Reading a nanobody's footprint on a bacterial receiver protein

The surface in question is a patch on one side of a bacterial protein, where two helices flank a strand and a neighboring loop. Its middle is greasy, with leucine and phenylalanine side chains exposed, and its edges carry charged lysines and glutamates. The protein is a response regulator receiver protein, the kind of domain that bacteria commonly use to pass on signals through phosphorylation. The binder is a nanobody, a single antibody domain that touches its target mainly through three loops, CDR1, CDR2 and CDR3. Every structure and every outcome described here was computed, and nothing was measured at the bench.

Target, response regulator receiver protein: MKSIDILIADDEPHIVRALSFIFSKAGFVVDTAVNGEEALSKCRSLTPRIAFFDLVMPKLDGIQLCQLIKAETRQQTPYIIILTCKGQDIDKEMCLTAGANDFMTKPFSPKEVMEKVRFLLGEE
Starting nanobody: QVQLVESGGGLVQPGRSLRLSCAASGYSLSIFIMAWYRQAPGKQRELVASISSSGYTTYADSVKGRFTISRDNGKNTVYLQMNSLKPEDTAVYYCNVNGSNYWGQGTQVTVSS

Residues are numbered sequentially along each chain, so the nanobody numbers do not follow an antibody scheme. In the starting model, CDR1 did much of the greasy work. Nanobody Tyr27 and Phe32 lay against target Phe119, Phe32 also touched target Lys116, and Ile31 packed on target Glu115 and Lys116. Ile33 sat over target Asp102 and Phe103. In CDR2, Tyr56 reached target Lys92 and Glu93. In CDR3, Asn98 hydrogen-bonded with target Asn101, while Val97 and Tyr102 packed near target Phe119. Mutations were tried in rounds, each made on the best design so far, called the running best.

The first round changed isoleucine 33 to leucine, in CDR1. Predicted binding was stronger, and the mutation was carried forward. Isoleucine had packed on target Asp102 and Phe103. Leucine kept both, added target Leu96, and its backbone hydrogen-bonded to Asp102. In CDR3, the backbone bond of Asn98 moved from target Asn101 to target Tyr79. The two side chains are equally greasy but branch differently, so the gain probably reflects a better fit against Leu96.

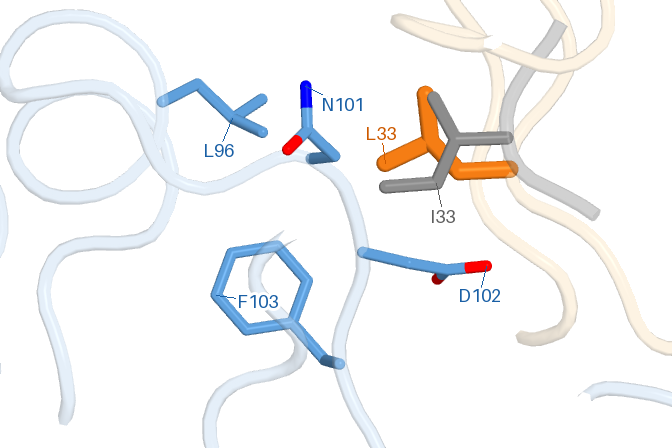
Isoleucine 33 to leucine, with the old side chain in gray, the new one in orange and target residues Leu96, Asn101, Asp102 and Phe103 in blue. Dashes in these pictures mark polar contacts in a single prediction; the text counts only contacts that most of the models share.

Next came phenylalanine 32 to leucine, one position back in CDR1. The variant was far inferior by the score, so the running best stood. Phenylalanine had packed on target Lys116 and Phe119. With leucine the model could not settle on a trustworthy placement, so there are no new contacts to compare. Leucine is greasy too, but it lacks the flat aromatic ring, which may be what this spot needs.

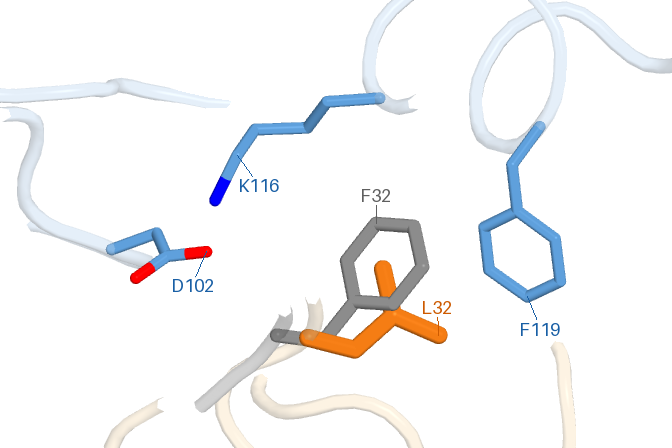
Phenylalanine 32 to leucine, shown with target residues Asp102, Lys116 and Phe119.

The same position was then changed from phenylalanine 32 to asparagine. Predicted binding was much weaker, and the mutation was dropped. Again the prediction offered no reliable pose, leaving only the lost partners, target Lys116 and Phe119, to go by. Asparagine is small and polar, and it likely makes a poor substitute for a ring resting on another ring.

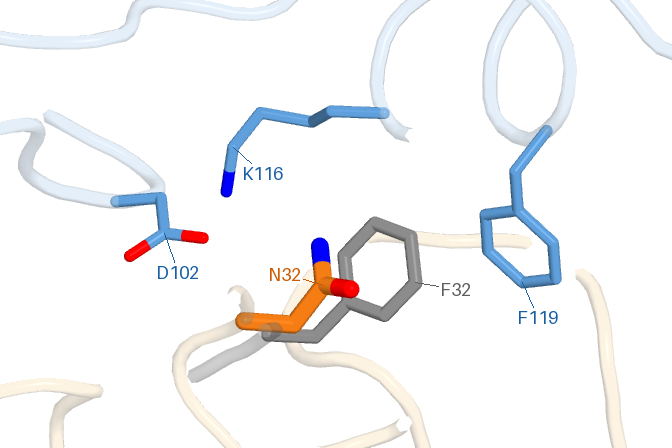
Phenylalanine 32 to asparagine, shown with target residues Asp102, Lys116 and Phe119.

Tyrosine 27 to phenylalanine, at the start of CDR1, removes a single hydroxyl group. By the score the variant was superior by a wide margin, and it became the running best. In the preceding model Tyr27 packed on target Phe119 and Glu124 and hydrogen-bonded to Glu124. Phe27 kept only Phe119, while the backbone of nanobody Asn101, in CDR3, picked up a hydrogen bond to target Glu123. Losing a bond and still improving is not something the contacts fully explain, though a purely greasy ring may suit Phe119 better.

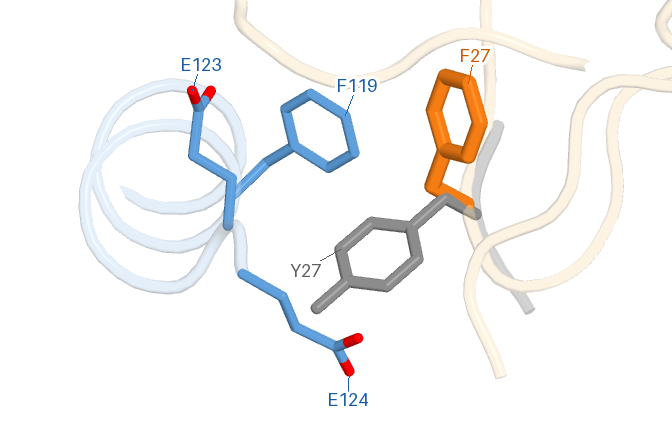
Tyrosine 27 to phenylalanine, shown with target residues Phe119, Glu123 and Glu124.

Two mutations arrived together in the following round: isoleucine 31 to asparagine in CDR1 and asparagine 98 to leucine in CDR3. The pair was far inferior by the score and was not kept. Ile31 had packed on target Glu112, Glu115 and Lys116, with its backbone bonded to Lys116. Asn98 had used its side chain to bond to the backbone of target Asn101, and its own backbone to bond to target Tyr79. No dependable pose came out for the pair. Leucine cannot make a side-chain hydrogen bond and asparagine is less greasy than isoleucine, so either could have done harm, and this round cannot separate them.

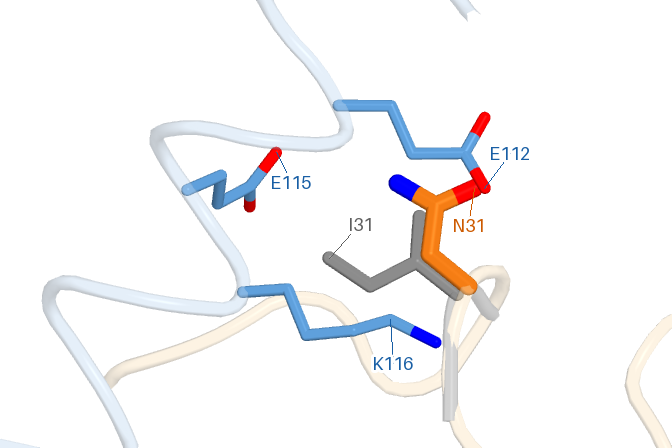
Isoleucine 31 to asparagine, laid onto the earlier design's pose, with target residues Glu112, Glu115 and Lys116.

Another pair followed, both in CDR1: isoleucine 31 to asparagine again, now with leucine 33 back to isoleucine. Predicted binding fell a long way, and the running best was unchanged. At stake were the packing of Ile31 on target Glu112, Glu115 and Lys116, and that of Leu33 on target Leu96, Asp102 and Phe103, along with a backbone bond from each. The modelled complex was too uncertain to show what replaced them, and the blame cannot be divided from this round alone.

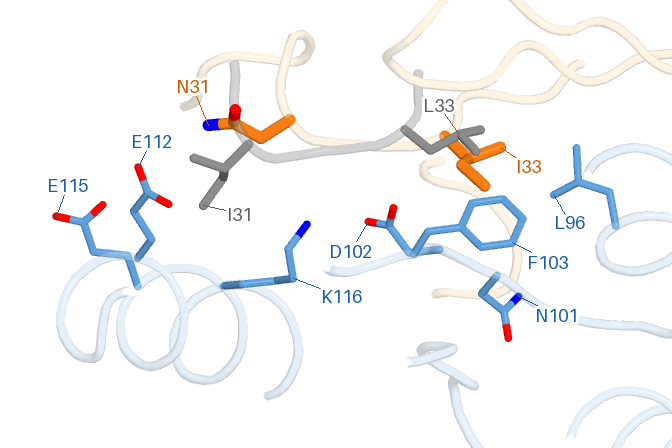
Isoleucine 31 to asparagine and leucine 33 to isoleucine, shown with target residues Leu96, Asn101, Asp102, Phe103, Glu112, Glu115 and Lys116.

In CDR3, glycine 99 was changed to alanine, which adds one methyl group. The variant was much the weaker of the two by prediction and was set aside. Glycine had only grazed target Tyr79 and Asn101, and alanine grazed Asn101 alone. Beside it, the backbone bond of Asn98 shifted from target Tyr79 back to target Asn101. These changes look too small for so large a drop, but even a methyl group may be more bulk than this tight spot allows.

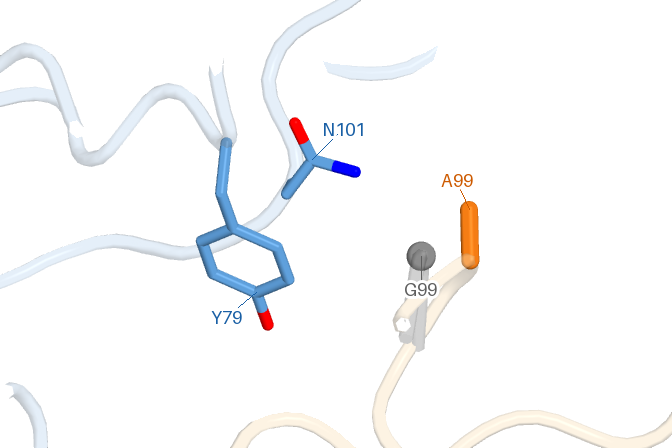
Glycine 99 to alanine, shown with target residues Tyr79 and Asn101.

Leucine 33 to isoleucine was then tested by itself. It was far inferior by the score, and leucine stayed. Isoleucine still packed on target Asp102 and Phe103 but lost target Leu96 and the backbone bond to Asp102, the same features that had appeared when leucine came in. In CDR2, Ser54 gained a hydrogen bond to target Lys92, and packing on target Glu93 passed from Thr58 to Tyr56. Those shifts did not make up the difference, which fits the idea that leucine's shape matters here.

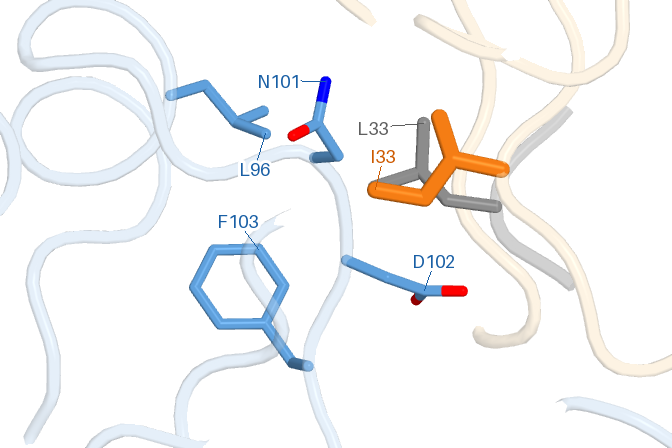
Leucine 33 to isoleucine, shown with target residues Leu96, Asn101, Asp102 and Phe103.

Phenylalanine 32 came up again, this time changed to proline. Predicted binding was far weaker, and the running best held. Phe32 was by now packing on target Lys116, Phe119 and Leu120. Proline yielded no pose worth trusting. It is smaller, not aromatic, and stiffens the backbone, any of which could upset this stretch of CDR1.

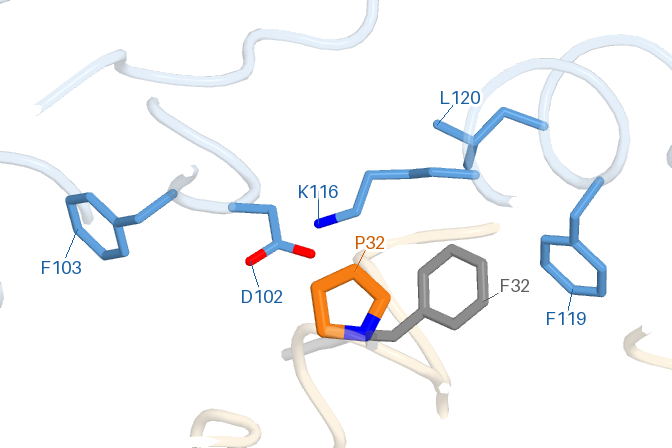
Phenylalanine 32 to proline, laid onto the earlier design's pose, with target residues Asp102, Phe103, Lys116, Phe119 and Leu120.

The next round joined leucine 33 to lysine, in CDR1, with threonine 58 to serine, in CDR2. Together they were far inferior by the score, and neither was carried forward. Leu33 had packed on target Leu96, Asp102 and Phe103, and Thr58 on target Glu93. The model lost confidence in the complex, so the new contacts are unknown. A charged lysine would probably sit badly beside Leu96 and Phe103, even with Asp102 close by, but the pairing leaves the share of each mutation open.

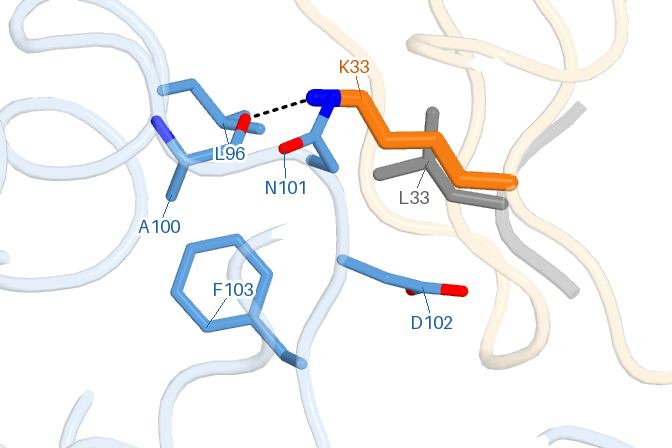
Leucine 33 to lysine, shown with target residues Leu96, Ala100, Asn101, Asp102 and Phe103.

Phenylalanine 32 to tyrosine keeps the ring and adds a hydroxyl. The variant nonetheless came out much worse by the score, and phenylalanine remained. Tyrosine still packed on target Lys116 and Phe119 but no longer on target Leu120. The likeliest reading is that a polar group is unwelcome against this greasy part of the helix, although the change in contacts is modest beside the size of the drop.

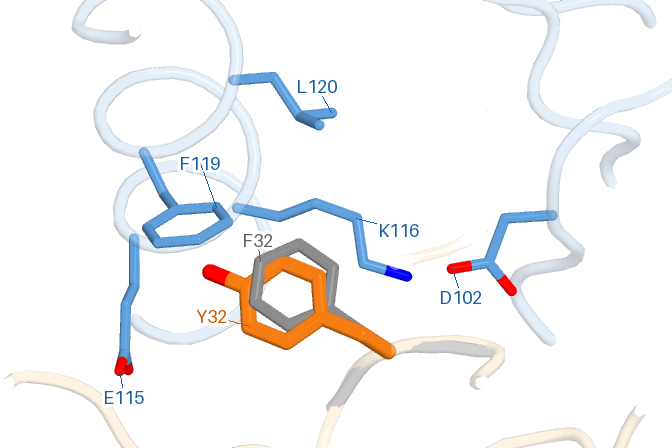
Phenylalanine 32 to tyrosine, shown with target residues Asp102, Glu115, Lys116, Phe119 and Leu120.

Position 27 was revisited with phenylalanine 27 to leucine. Predicted binding was weaker, though not drastically, and the mutation was not kept. Both side chains packed on target Phe119. What disappeared was the backbone hydrogen bond from nanobody Asn101 to target Glu123. Leucine is greasy but has no ring, so it may simply be a poorer partner for Phe119.

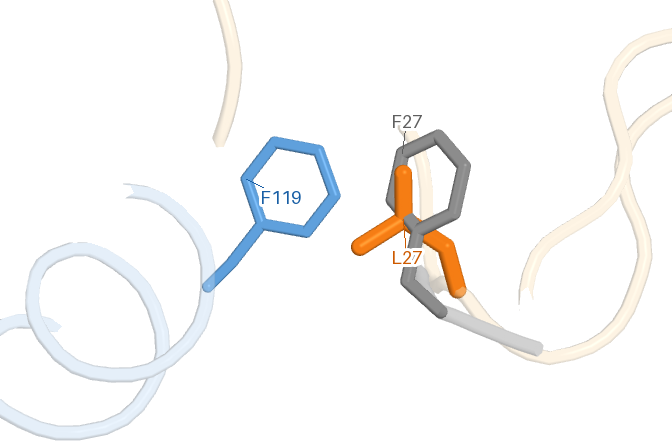
Phenylalanine 27 to leucine, shown with target residue Phe119.

Two CDR2 mutations were made at once: serine 54 to aspartate and tyrosine 56 to serine. The pair was superior by the score, and both were carried into the new running best. Ser54 had merely brushed target Lys92, whereas Asp54 formed a salt bridge with it. Tyr56 had packed on Lys92, and Ser56 hydrogen-bonded to it instead. Ser52 also gained a hydrogen bond to Lys92, and Thr58 packed on it. A negative charge facing a positive one is a sensible reason for the gain, but the two mutations were never scored apart.

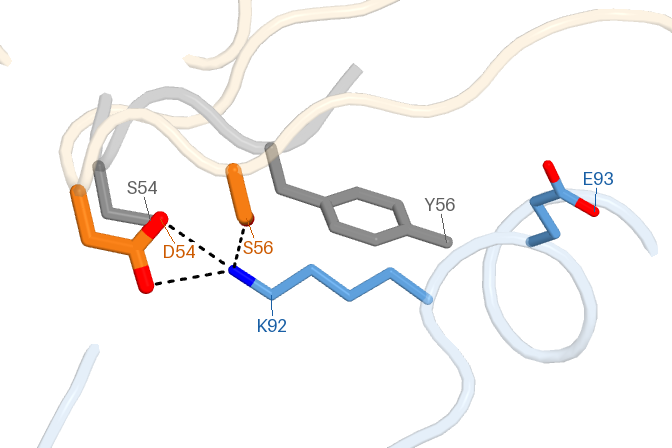
Tyrosine 56 to serine and serine 54 to aspartate, shown with target residues Lys92 and Glu93.

Isoleucine 31 to alanine, in CDR1, was then paired with serine 100 to aspartate, in CDR3. Predicted binding was far weaker, and both were dropped. Alanine kept the backbone bond to target Lys116 but lost isoleucine's packing on target Glu112, Glu115 and Lys116. Position 100 made only glancing contact before and after, first with target Tyr79 and Glu123, then with Tyr79 and Phe119. Phe32 also let go of target Leu120, and Tyr102 of target Phe119. Alanine's small size probably contributed, but the aspartate cannot be cleared.

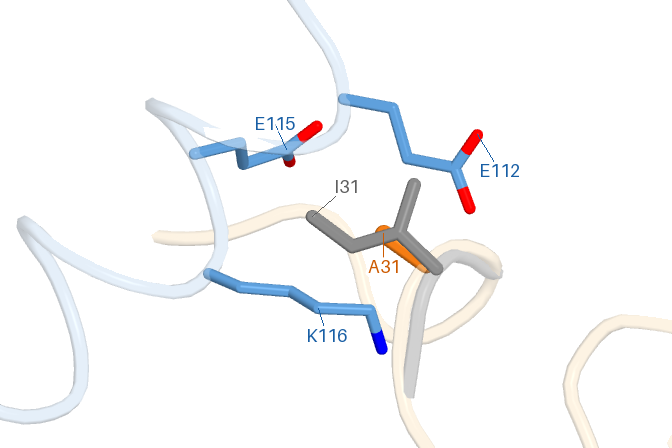
Isoleucine 31 to alanine, shown with target residues Glu112, Glu115 and Lys116.

Tyrosine 102 to lysine, near the end of CDR3, was tried next. The score barely distinguished the two designs, and tyrosine was retained. Tyrosine had packed on target Phe119 and Glu123. Lysine still packed on Phe119, and its side chain hydrogen-bonded to the backbone of Glu123. Lysine's long carbon chain can lie against a greasy neighbor while its charged end finds a polar partner, which may be why the exchange came out even.

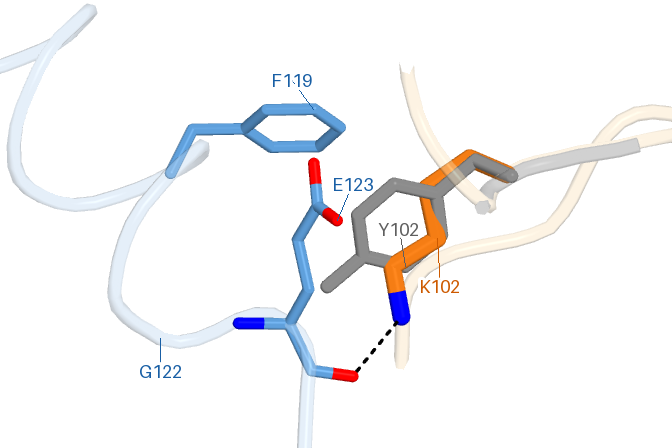
Tyrosine 102 to lysine, shown with target residues Phe119, Gly122 and Glu123.

Phenylalanine 32 to glutamate put a negative charge in the middle of CDR1. By the score the variant was far inferior, and it went no further. Glutamate did form a salt bridge with target Lys116 and still packed on target Phe119. But it lost target Leu120, sat close to the like charge of target Asp102, and Leu33 lost its packing on target Leu96. One salt bridge apparently could not pay for a missing aromatic ring and a nearby repulsion.

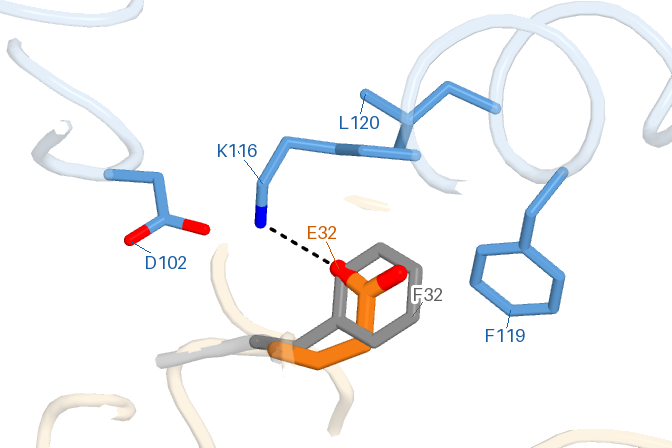
Phenylalanine 32 to glutamate, shown with target residues Asp102, Lys116, Phe119 and Leu120.

In CDR3, asparagine 98 was changed to glutamate. Predicted binding was much weaker, and asparagine stayed. The backbone bond to target Tyr79 survived, but the side chain, which had hydrogen-bonded to the backbone of target Asn101, now only packed against that residue. Ser56 also came to pack on target Lys92. Glutamate is longer and charged, and it seems unable to replace the short, neutral asparagine here.

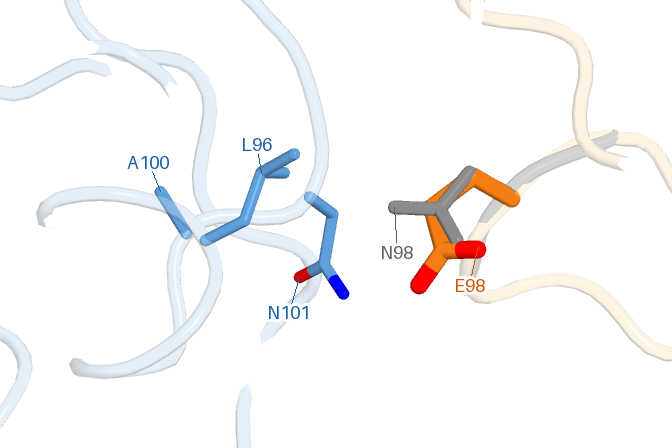
Asparagine 98 to glutamate, shown with target residues Leu96, Ala100 and Asn101.

Serine 56 to tryptophan placed a large aromatic side chain in CDR2. The variant was inferior by the score, by a plain rather than a large margin, and serine was kept. Tryptophan packed on target Lys92 where serine had hydrogen-bonded to it, and Ser52 lost its own bond to Lys92. Tyr102 gained a side-chain hydrogen bond to the backbone of target Phe119, which did not offset the loss. The bulky ring may crowd out the small polar groups gathered around the lysine.

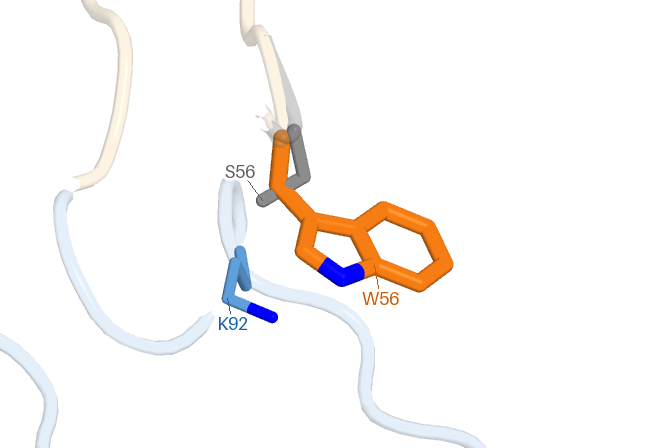
Serine 56 to tryptophan, shown with target residue Lys92.

The best design overall therefore carries four mutations relative to the start: tyrosine 27 to phenylalanine, isoleucine 33 to leucine, serine 54 to aspartate and tyrosine 56 to serine. Its predicted binding is far stronger than that of the starting nanobody, and its modelled interface is confident.

Best design: QVQLVESGGGLVQPGRSLRLSCAASGFSLSIFLMAWYRQAPGKQRELVASISSDGSTTYADSVKGRFTISRDNGKNTVYLQMNSLKPEDTAVYYCNVNGSNYWGQGTQVTVSS

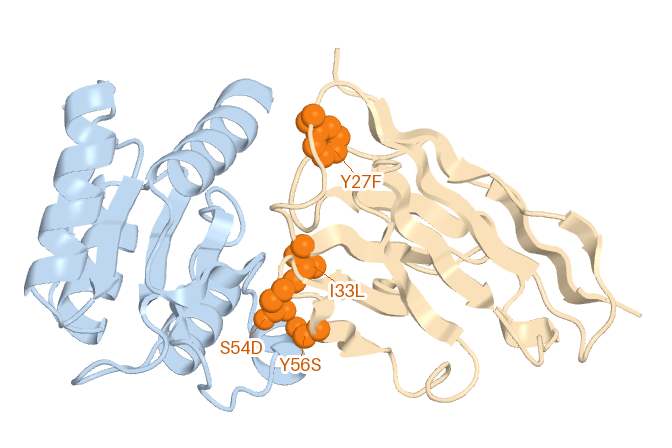
The whole final complex, with the target in pale blue, the binder in pale orange and the side chains that differ from the start as orange spheres.

What the predictions favor on this target is a greasy, aromatic center with a polar rim. Position 32 is the strictest. It wants phenylalanine against target Lys116, Phe119 and Leu120, and leucine, asparagine, proline, tyrosine and glutamate all fared far worse. Position 27, also facing Phe119, favors phenylalanine over both tyrosine and leucine. Position 33 favors leucine, which reaches target Leu96, over isoleucine. Lysine there also failed, though alongside another mutation. Isoleucine 31 looks worth keeping for its packing on the helix carrying target Glu112, Glu115 and Lys116, but its replacements were only ever tested in company.

At the rim, target Lys92 appears to favor a negative charge at position 54 with a small polar residue at 56. The pair was tested only as a unit, though tryptophan at 56 did worse than serine. In CDR3, asparagine 98 should keep its side-chain bond to the backbone of target Asn101, since glutamate lost it and fared far worse, and glycine 99 should stay bare. Position 102 is more forgiving, accepting tyrosine or lysine. The things to avoid are polar or charged groups in the greasy center, extra bulk at glycine 99, and trading a well-fitted ring for a single new salt bridge.